The target is an ArsR family transcriptional regulator from Archaeoglobaceae, or possibly one domain of it.

Target sequence: MREVIRMFVRDLDLIRFIEGNNGICISDVARRLKMPYSTAYVKVHRLEKAGLLDFEYVSGKKTIKLTETAIELIQALEMIEREKKELKH

The site is mostly helical, with the target's Tyr37, Tyr41 and Val42 lying among basic residues such as Arg10, Lys43, Arg46 and Lys49. The binder is a nanobody that approaches with its three CDR loops and part of its framework.

Starting nanobody: QVQLQESGGGLVQAGESLRLSCAASGGTSSIDIGGWFRQAPGKEREFVASILTKNGSSYAMDFVKGRFTISRDNSKNTLYLQMNSLKPEDTAVYYCAADDLDVEGDDNEPFAYWGQGTQVTVSS

Co-folded model of the target and the binder:
Amino acid sequence: MREVIRMFVRDLDLIRFIEGNNGICISDVARRLKMPYSTAYVKVHRLEKAGLLDFEYVSGKKTIKLTETAIELIQALEMIEREKKELKH
Amino acid sequence: QVQLQESGGGLVQAGESLRLSCAASGGTSSIDIGGWFRQAPGKEREFVASILTKNGSSYAMDFVKGRFTISRDNSKNTLYLQMNSLKPEDTAVYYCAADDLDVEGDDNEPFAYWGQGTQVTVSS
């Protein structure tokens, strides 16, 4: 669990990119985030192993989707940040 | 610590085949992904192919278009790259790489473990 949270925080920019962009593949990640394909490949597979994303075949293409776990973590993060702003005093 | 050693490189003529091997030792039960990279003189190192340990799912870059096949023998902790229909453009030092897909990856280092490299030279 703590390792999943650490991966979530470390790769939050990638996770939020996937959240905003349904139906993308690893090559889209590499191209749009301007990283080497091998880097995108490894990052995506780390997140899949951690249970934060899954693959889905759409029209014969292997696409990336967030898992329910990742969505719940995003919601929890947003809730914490909202509470931090409300607790200024 | 994981140690990787490549073998099988050499000099061949265009159109011929080679099979590269990469023997892994030390802590190999944690390896989740294996891969091959290559570096030609004066060029940056480039990714060639990868394979996941658990299910054998593999990927190869378009520039090797079904000519190269990555595979793994789990019982021997050995990674292979079958290189068919070799072209002079394939001339490079080939590196085996591996990673545990665990927690602390460096964004600038896609794989944690690297071999020493083996030379492949393809004459026209």

Residues are numbered sequentially along each chain, without an antibody numbering scheme. Nothing here is measured in a lab: every structure and every effect comes from a computed prediction. All substitutions are in the binder, and each mutant is built on and compared with the baseline, the best design so far.

Q: What happens when Y59I in CDR2 is combined with G105S in CDR3?

A: Predicted binding is weaker, and the baseline stays. The binder's Tyr59 packs against the target's Tyr37 and Tyr41, while the backbone of Gly105 hydrogen-bonds to the target's Arg10. Isoleucine lacks an aromatic face and serine restricts the backbone more than glycine, so either could be responsible. The mutant has no reliable pose to inspect.

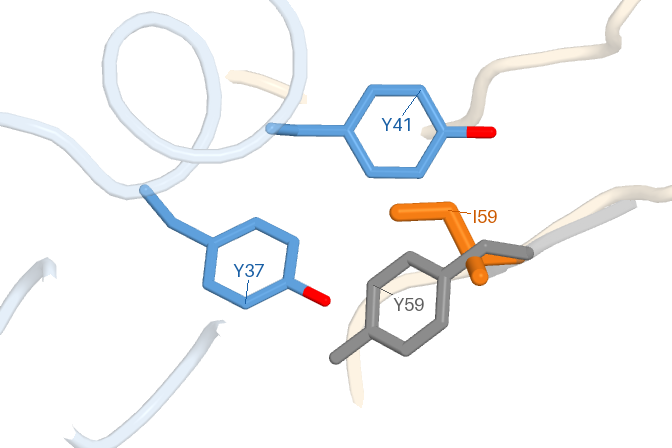
Y59I beside the target's Tyr37 and Tyr41, with the old side chain gray, the new one orange and target residues blue. Each close-up shows one of several predicted models, with close polar atoms joined by dashes; the text counts only contacts that most of the models share.

Q: How does L52F in CDR2 fare alongside V103I in CDR3?

A: The pair weakens predicted binding and is dropped. In the baseline, Leu52 rests on the target's His45 and Val103 on the target's Glu3. Both replacements add bulk and might crowd the interface, but the model cannot place the mutant with confidence.

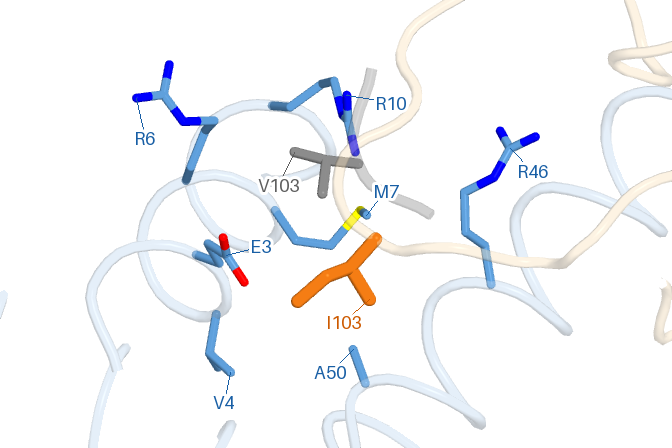
V103I with target residues including Glu3, Arg6, Met7, Arg10 and Arg46.

Q: What do S50V in CDR2 and E104Q in CDR3 do?

A: They give weaker predicted binding, so neither is kept. Ser50 packs on and hydrogen-bonds to the target's Tyr41, and Glu104 forms a salt bridge with the target's Arg6. Valine has no hydroxyl and glutamine has no charge, so either lost interaction could matter. No dependable pose emerges.

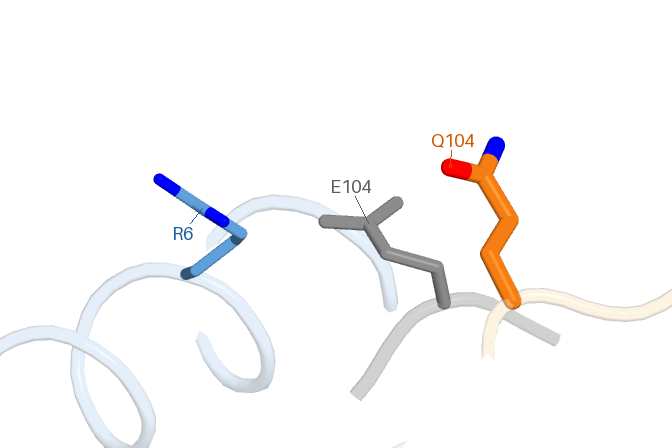
E104Q near the target's Arg6, with the mutant laid onto the earlier pose.

Q: What follows from L52M in CDR2 with D99V in CDR3?

A: Predicted binding is stronger, and this mutant becomes the baseline. Met52 lies against the target's His45, as leucine did. Position 99 trades a salt bridge with the target's Arg46 for nonpolar contact with the target's Val42, and the binder's Leu101 gains packing on Lys49. Meanwhile Tyr59 loses touch with the target's Tyr41, and Glu104 loses its bridge to Arg6. Covering Val42 may be worth more than an exposed charge pair, though the substitutions are not separated here.

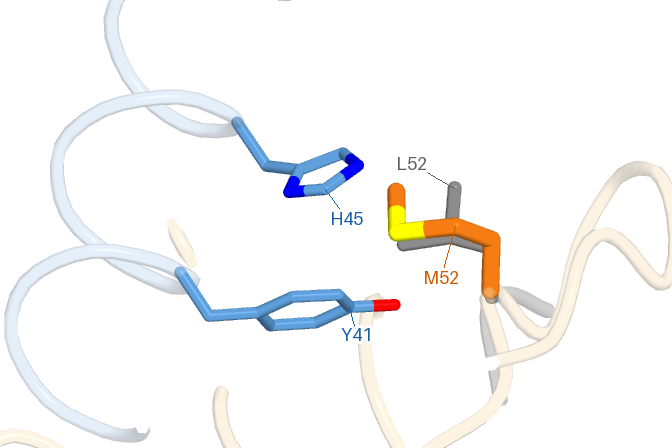
L52M with the target's Tyr41 and His45.

Q: How does CDR2 respond to S50N and Y59W?

A: The mutant is predicted to bind more weakly and is set aside. Asn50 still touches the target's Tyr41 but lacks serine's hydrogen bond, while Trp59 keeps the contact with the target's Tyr37. The binder's Met52 gains packing on Tyr41 and the Val103 backbone bonds to Arg46, but Asp32 stops packing on Lys49. The missing bond to Tyr41 is a plausible cost, as is tryptophan's bulk.

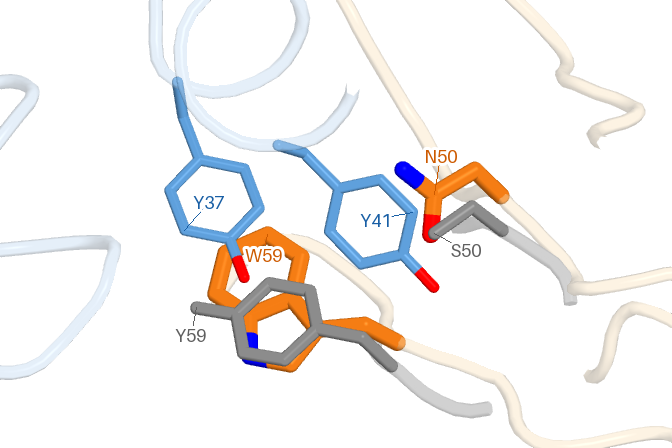
S50N and Y59W beside the target's Tyr37 and Tyr41.

Q: What is the effect of T28I in CDR1 plus V103I in CDR3?

A: Predicted binding is about the same, and the baseline is retained. Neither position holds a steady contact with the target before or after, so the added nonpolar surface probably has nothing to cover. The salt bridge from Glu104 to the target's Arg6 returns without evident benefit.

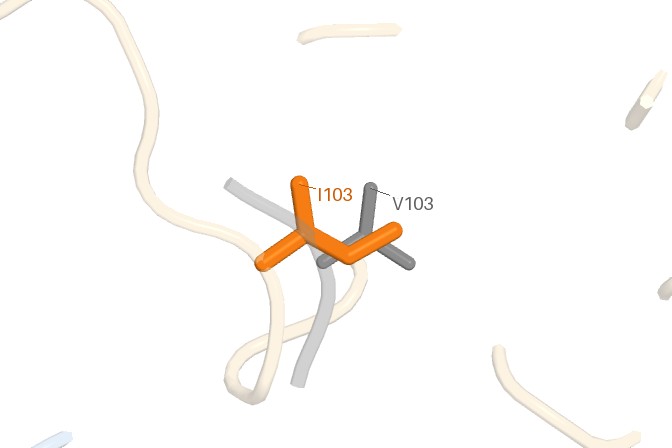
V103I, with no target residue near enough to draw.

Q: What does P110Y do on its own in CDR3?

A: Much weaker predicted binding results, and proline stays. Tyrosine packs on the target's Thr39 and Val42 just as proline does, and the binder's Glu104 gains packing on Arg6, so the contacts do not explain the drop. Proline's rigid ring may hold the loop in a useful shape.

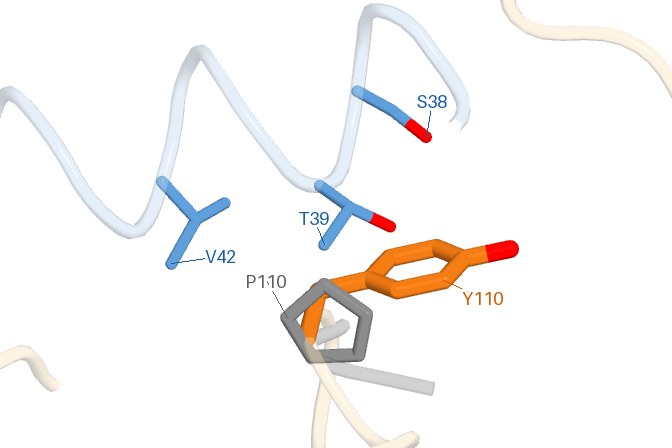
P110Y with the target's Ser38, Thr39 and Val42.

Q: How do G34M in CDR1 and S57D in CDR2 perform?

A: Together they strengthen predicted binding, and both enter the baseline. Ser57 only grazes the target's Tyr41 and Lys62, whereas Asp57 forms a salt bridge with Lys62, on a strand. Glu104 also pairs with the target's Arg6 again. Position 34 has no steady target contact as glycine or methionine. The new charge pair is an appealing explanation, but Met34 could help indirectly by supporting the loops.

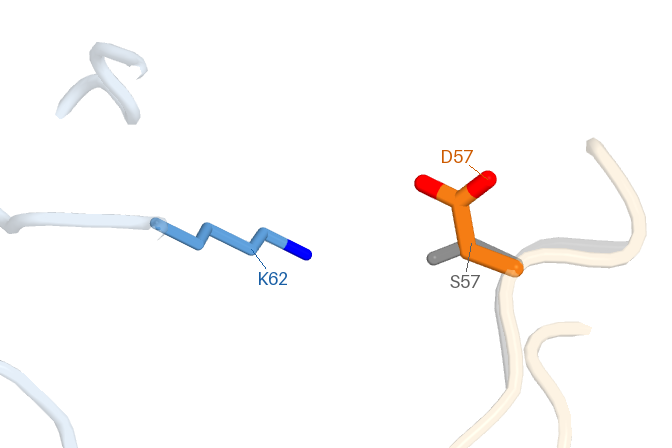
S57D and the target's Lys62.

Q: What comes of L101I and E104D, both in CDR3?

A: Predicted binding comes out weaker, so the baseline holds. Leu101 packs on the target's His45, Arg46 and Lys49, and its backbone hydrogen-bonds to Arg46. Ile101 loses the His45 contact and that bond. Asp104 reaches the target's Arg10 as well as Arg6, while Asp57 loses Lys62. Isoleucine branches closer to the backbone and may fit less well, and the added charge pairing does not rescue the mutant.

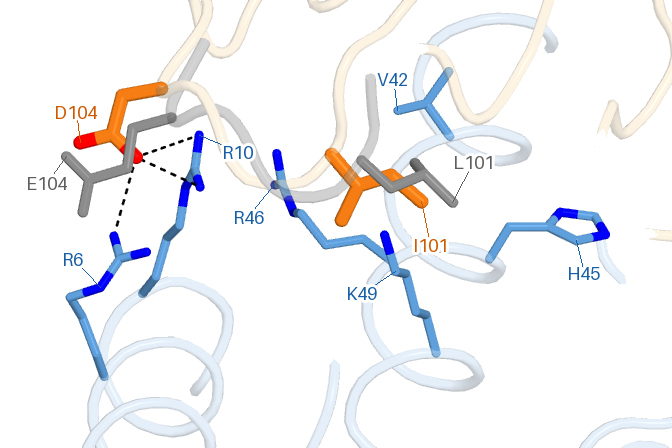
L101I and E104D among the target's Arg6, Arg10, Val42, His45, Arg46 and Lys49.

Q: What about L101Q with V103D in the same loop?

A: This mutant's predicted binding is far weaker, and it is discarded. Gln101 merely brushes the target's Arg46 and Lys49, giving up leucine's packing and backbone bond. Val103 only skims Arg46, and Asp103 finds no steady partner. The binder's Asp32 leaves Lys49 for Arg46, Asp57 loses Lys62, and Tyr59 gains a hydrogen bond to the target's Tyr37 and packing on Tyr41. As with isoleucine, losing leucine's fit may unsettle the interface, though Asp103 could share the blame.

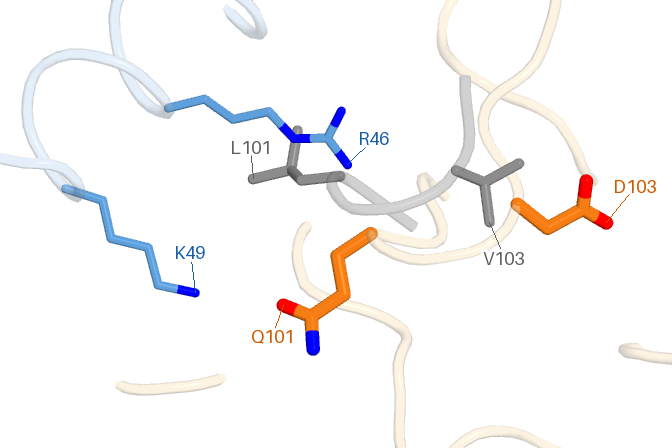
L101Q and V103D near the target's Arg46 and Lys49, with the old binder laid onto the new pose.

Q: What does V103I do by itself?

A: It leaves predicted binding essentially unchanged and is not adopted. Valine's faint contact with the target's Arg46 disappears, as does the Leu101 backbone bond to that residue, so neither seems essential. This tolerance casts suspicion on L52F in the earlier pairing, although that mutant had a different baseline.

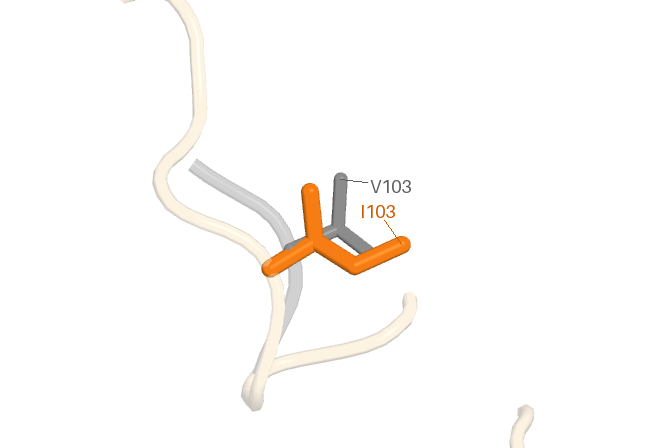
V103I alone, with no target residue within drawing range.

Q: How does CDR1 take D32L and I33M?

A: Predicted binding becomes much weaker, and both are rejected. Asp32 packs on and forms a salt bridge with the target's Lys49, while Ile33 sits against the target's Tyr41 and His45. Leucine removes the charge and methionine replaces a compact shape with a flexible one. Either may hurt, but the mutant's placement is too uncertain to tell.

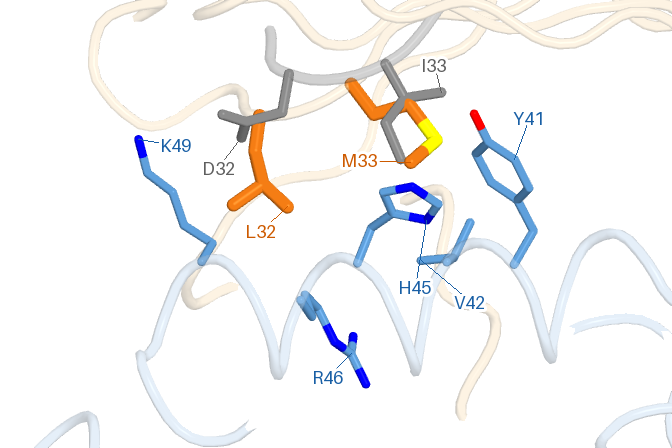
D32L and I33M with the target's Tyr41, Val42, His45, Arg46 and Lys49.

Q: What if those positions receive D32Q and I33A?

A: Again predicted binding is far weaker, with no trustworthy pose, and the baseline stands. Glutamine is polar but cannot form a salt bridge with the target's Lys49, and alanine offers little surface to Tyr41 and His45. Both mutants at these positions remove the acid and the isoleucine together, so their separate importance remains unknown.

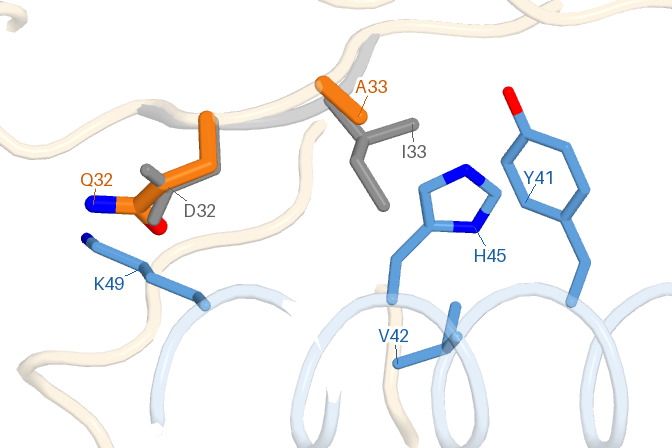
D32Q and I33A near the target's Tyr41, Val42, His45 and Lys49, with the mutant laid onto the earlier pose.

Q: What does M52L, restoring the original CDR2 residue, do?

A: Stronger predicted binding makes this the new baseline. Methionine packs on the target's His45, while leucine packs on Tyr41 as well. Its compact, branched side chain probably fits these rings better. This also suggests that D99V drove the earlier gain it shared with L52M, though the surrounding sequence has since changed.

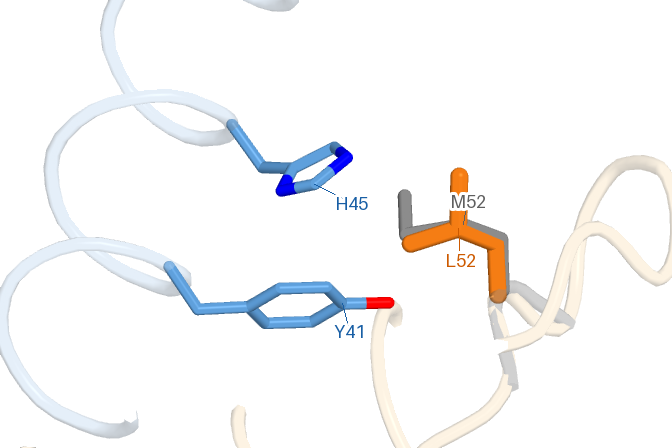
M52L beside the target's Tyr41 and His45.

Q: How does S50F fare in CDR2?

A: It makes predicted binding much weaker, so serine remains. Phenylalanine cannot make serine's hydrogen bond to the target's Tyr41 and needs far more room. The model finds no convincing pose, so crowding is only an inference.

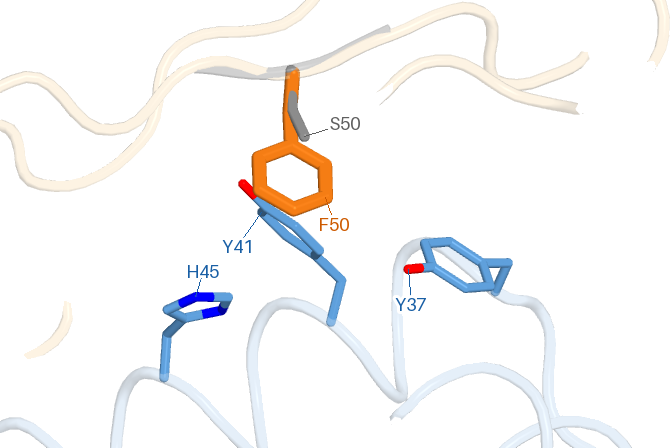
S50F near the target's Tyr37, Tyr41 and His45, with the mutant laid onto the earlier pose.

Q: And S50D at the same position?

A: Predicted binding is far weaker here too, the pose is unresolved, and the baseline is unchanged. Aspartate can accept hydrogen bonds, but it is larger than serine and may bury a charge against the target's Tyr41. Taken with valine, asparagine and phenylalanine, it suggests a need for serine's small size and hydroxyl.

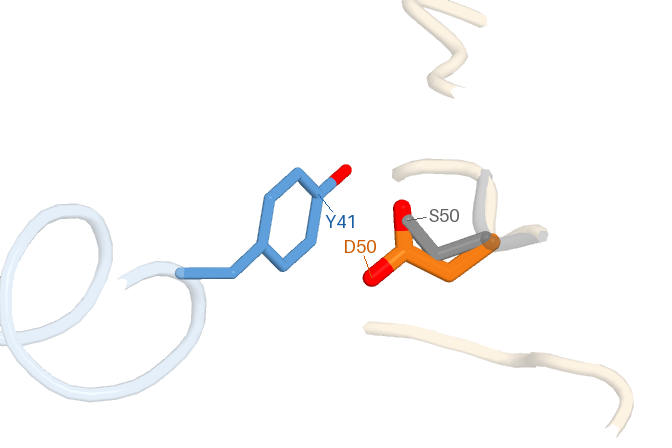
S50D by the target's Tyr41, with the mutant laid onto the earlier pose.

Q: What is the result of V99L and E109Q in CDR3?

A: The prediction is much weaker binding, and neither is carried forward. Val99 packs on the target's Val42, where leucine may be too long. Glu109 has no steady target contact, but its charge could support the loop or attraction to this basic site. Without a credible pose, the cause stays open.

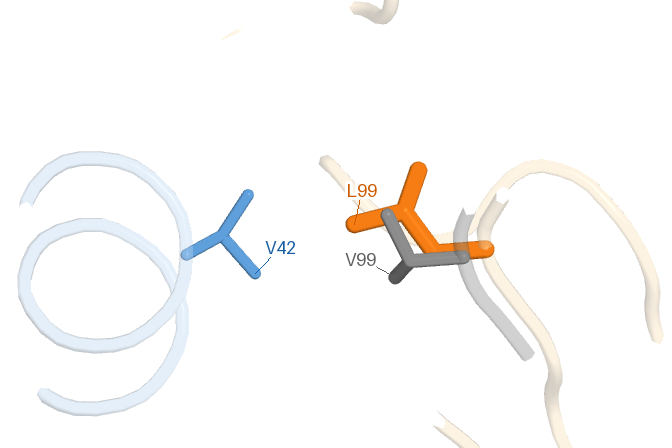
V99L and the target's Val42.

The best design overall is the M52L mutant, which differs from the start by G34M, S57D and D99V. Its predicted binding is far stronger than the start's, and its modelled interface is moderately confident.

Final nanobody: QVQLQESGGGLVQAGESLRLSCAASGGTSSIDIMGWFRQAPGKEREFVASILTKNGDSYAMDFVKGRFTISRDNSKNTLYLQMNSLKPEDTAVYYCAAVDLDVEGDDNEPFAYWGQGTQVTVSS

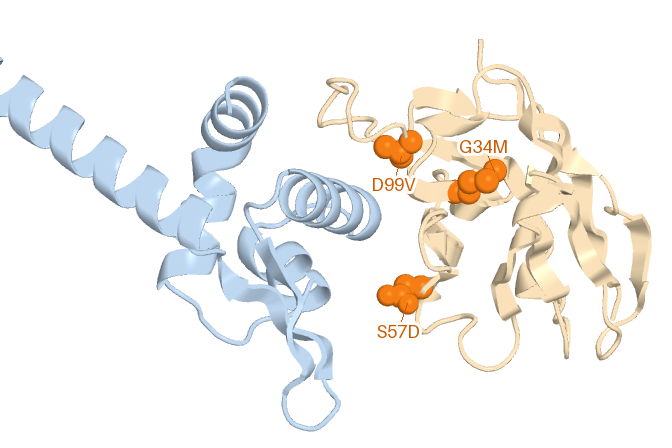
The final complex, with the target pale blue, the binder pale orange and side chains that differ from the start as orange spheres.

For this target, the predictions favor closely fitted nonpolar packing bordered by acids. The binder's Ile33, Leu52 and Leu101 cover the target's stretch from Tyr41 to Lys49, with the small Ser50 hydrogen-bonding to Tyr41. Val99, Pro110 and Phe111 gather on the target's Val42, while Tyr59 and the framework's Phe37, Phe47 and Met61 cover its Tyr37 and Ser38. Around this core, the binder's Asp32 and Asp102 pair with Lys49, Asp57 with Lys62, and Asp107 with Arg10 and Lys43, while the Gly105 backbone bonds to Arg10.

The clearest preferences, from single substitutions, are serine at 50, leucine over methionine at 52 and proline over tyrosine at 110. Paired substitutions more tentatively favor keeping Asp32, Ile33, Val99 and Leu101. The predictions argue against bulk or charge at 50, against expecting gains from nonpolar residues that do not reach the target, and against assuming that every added salt bridge helps.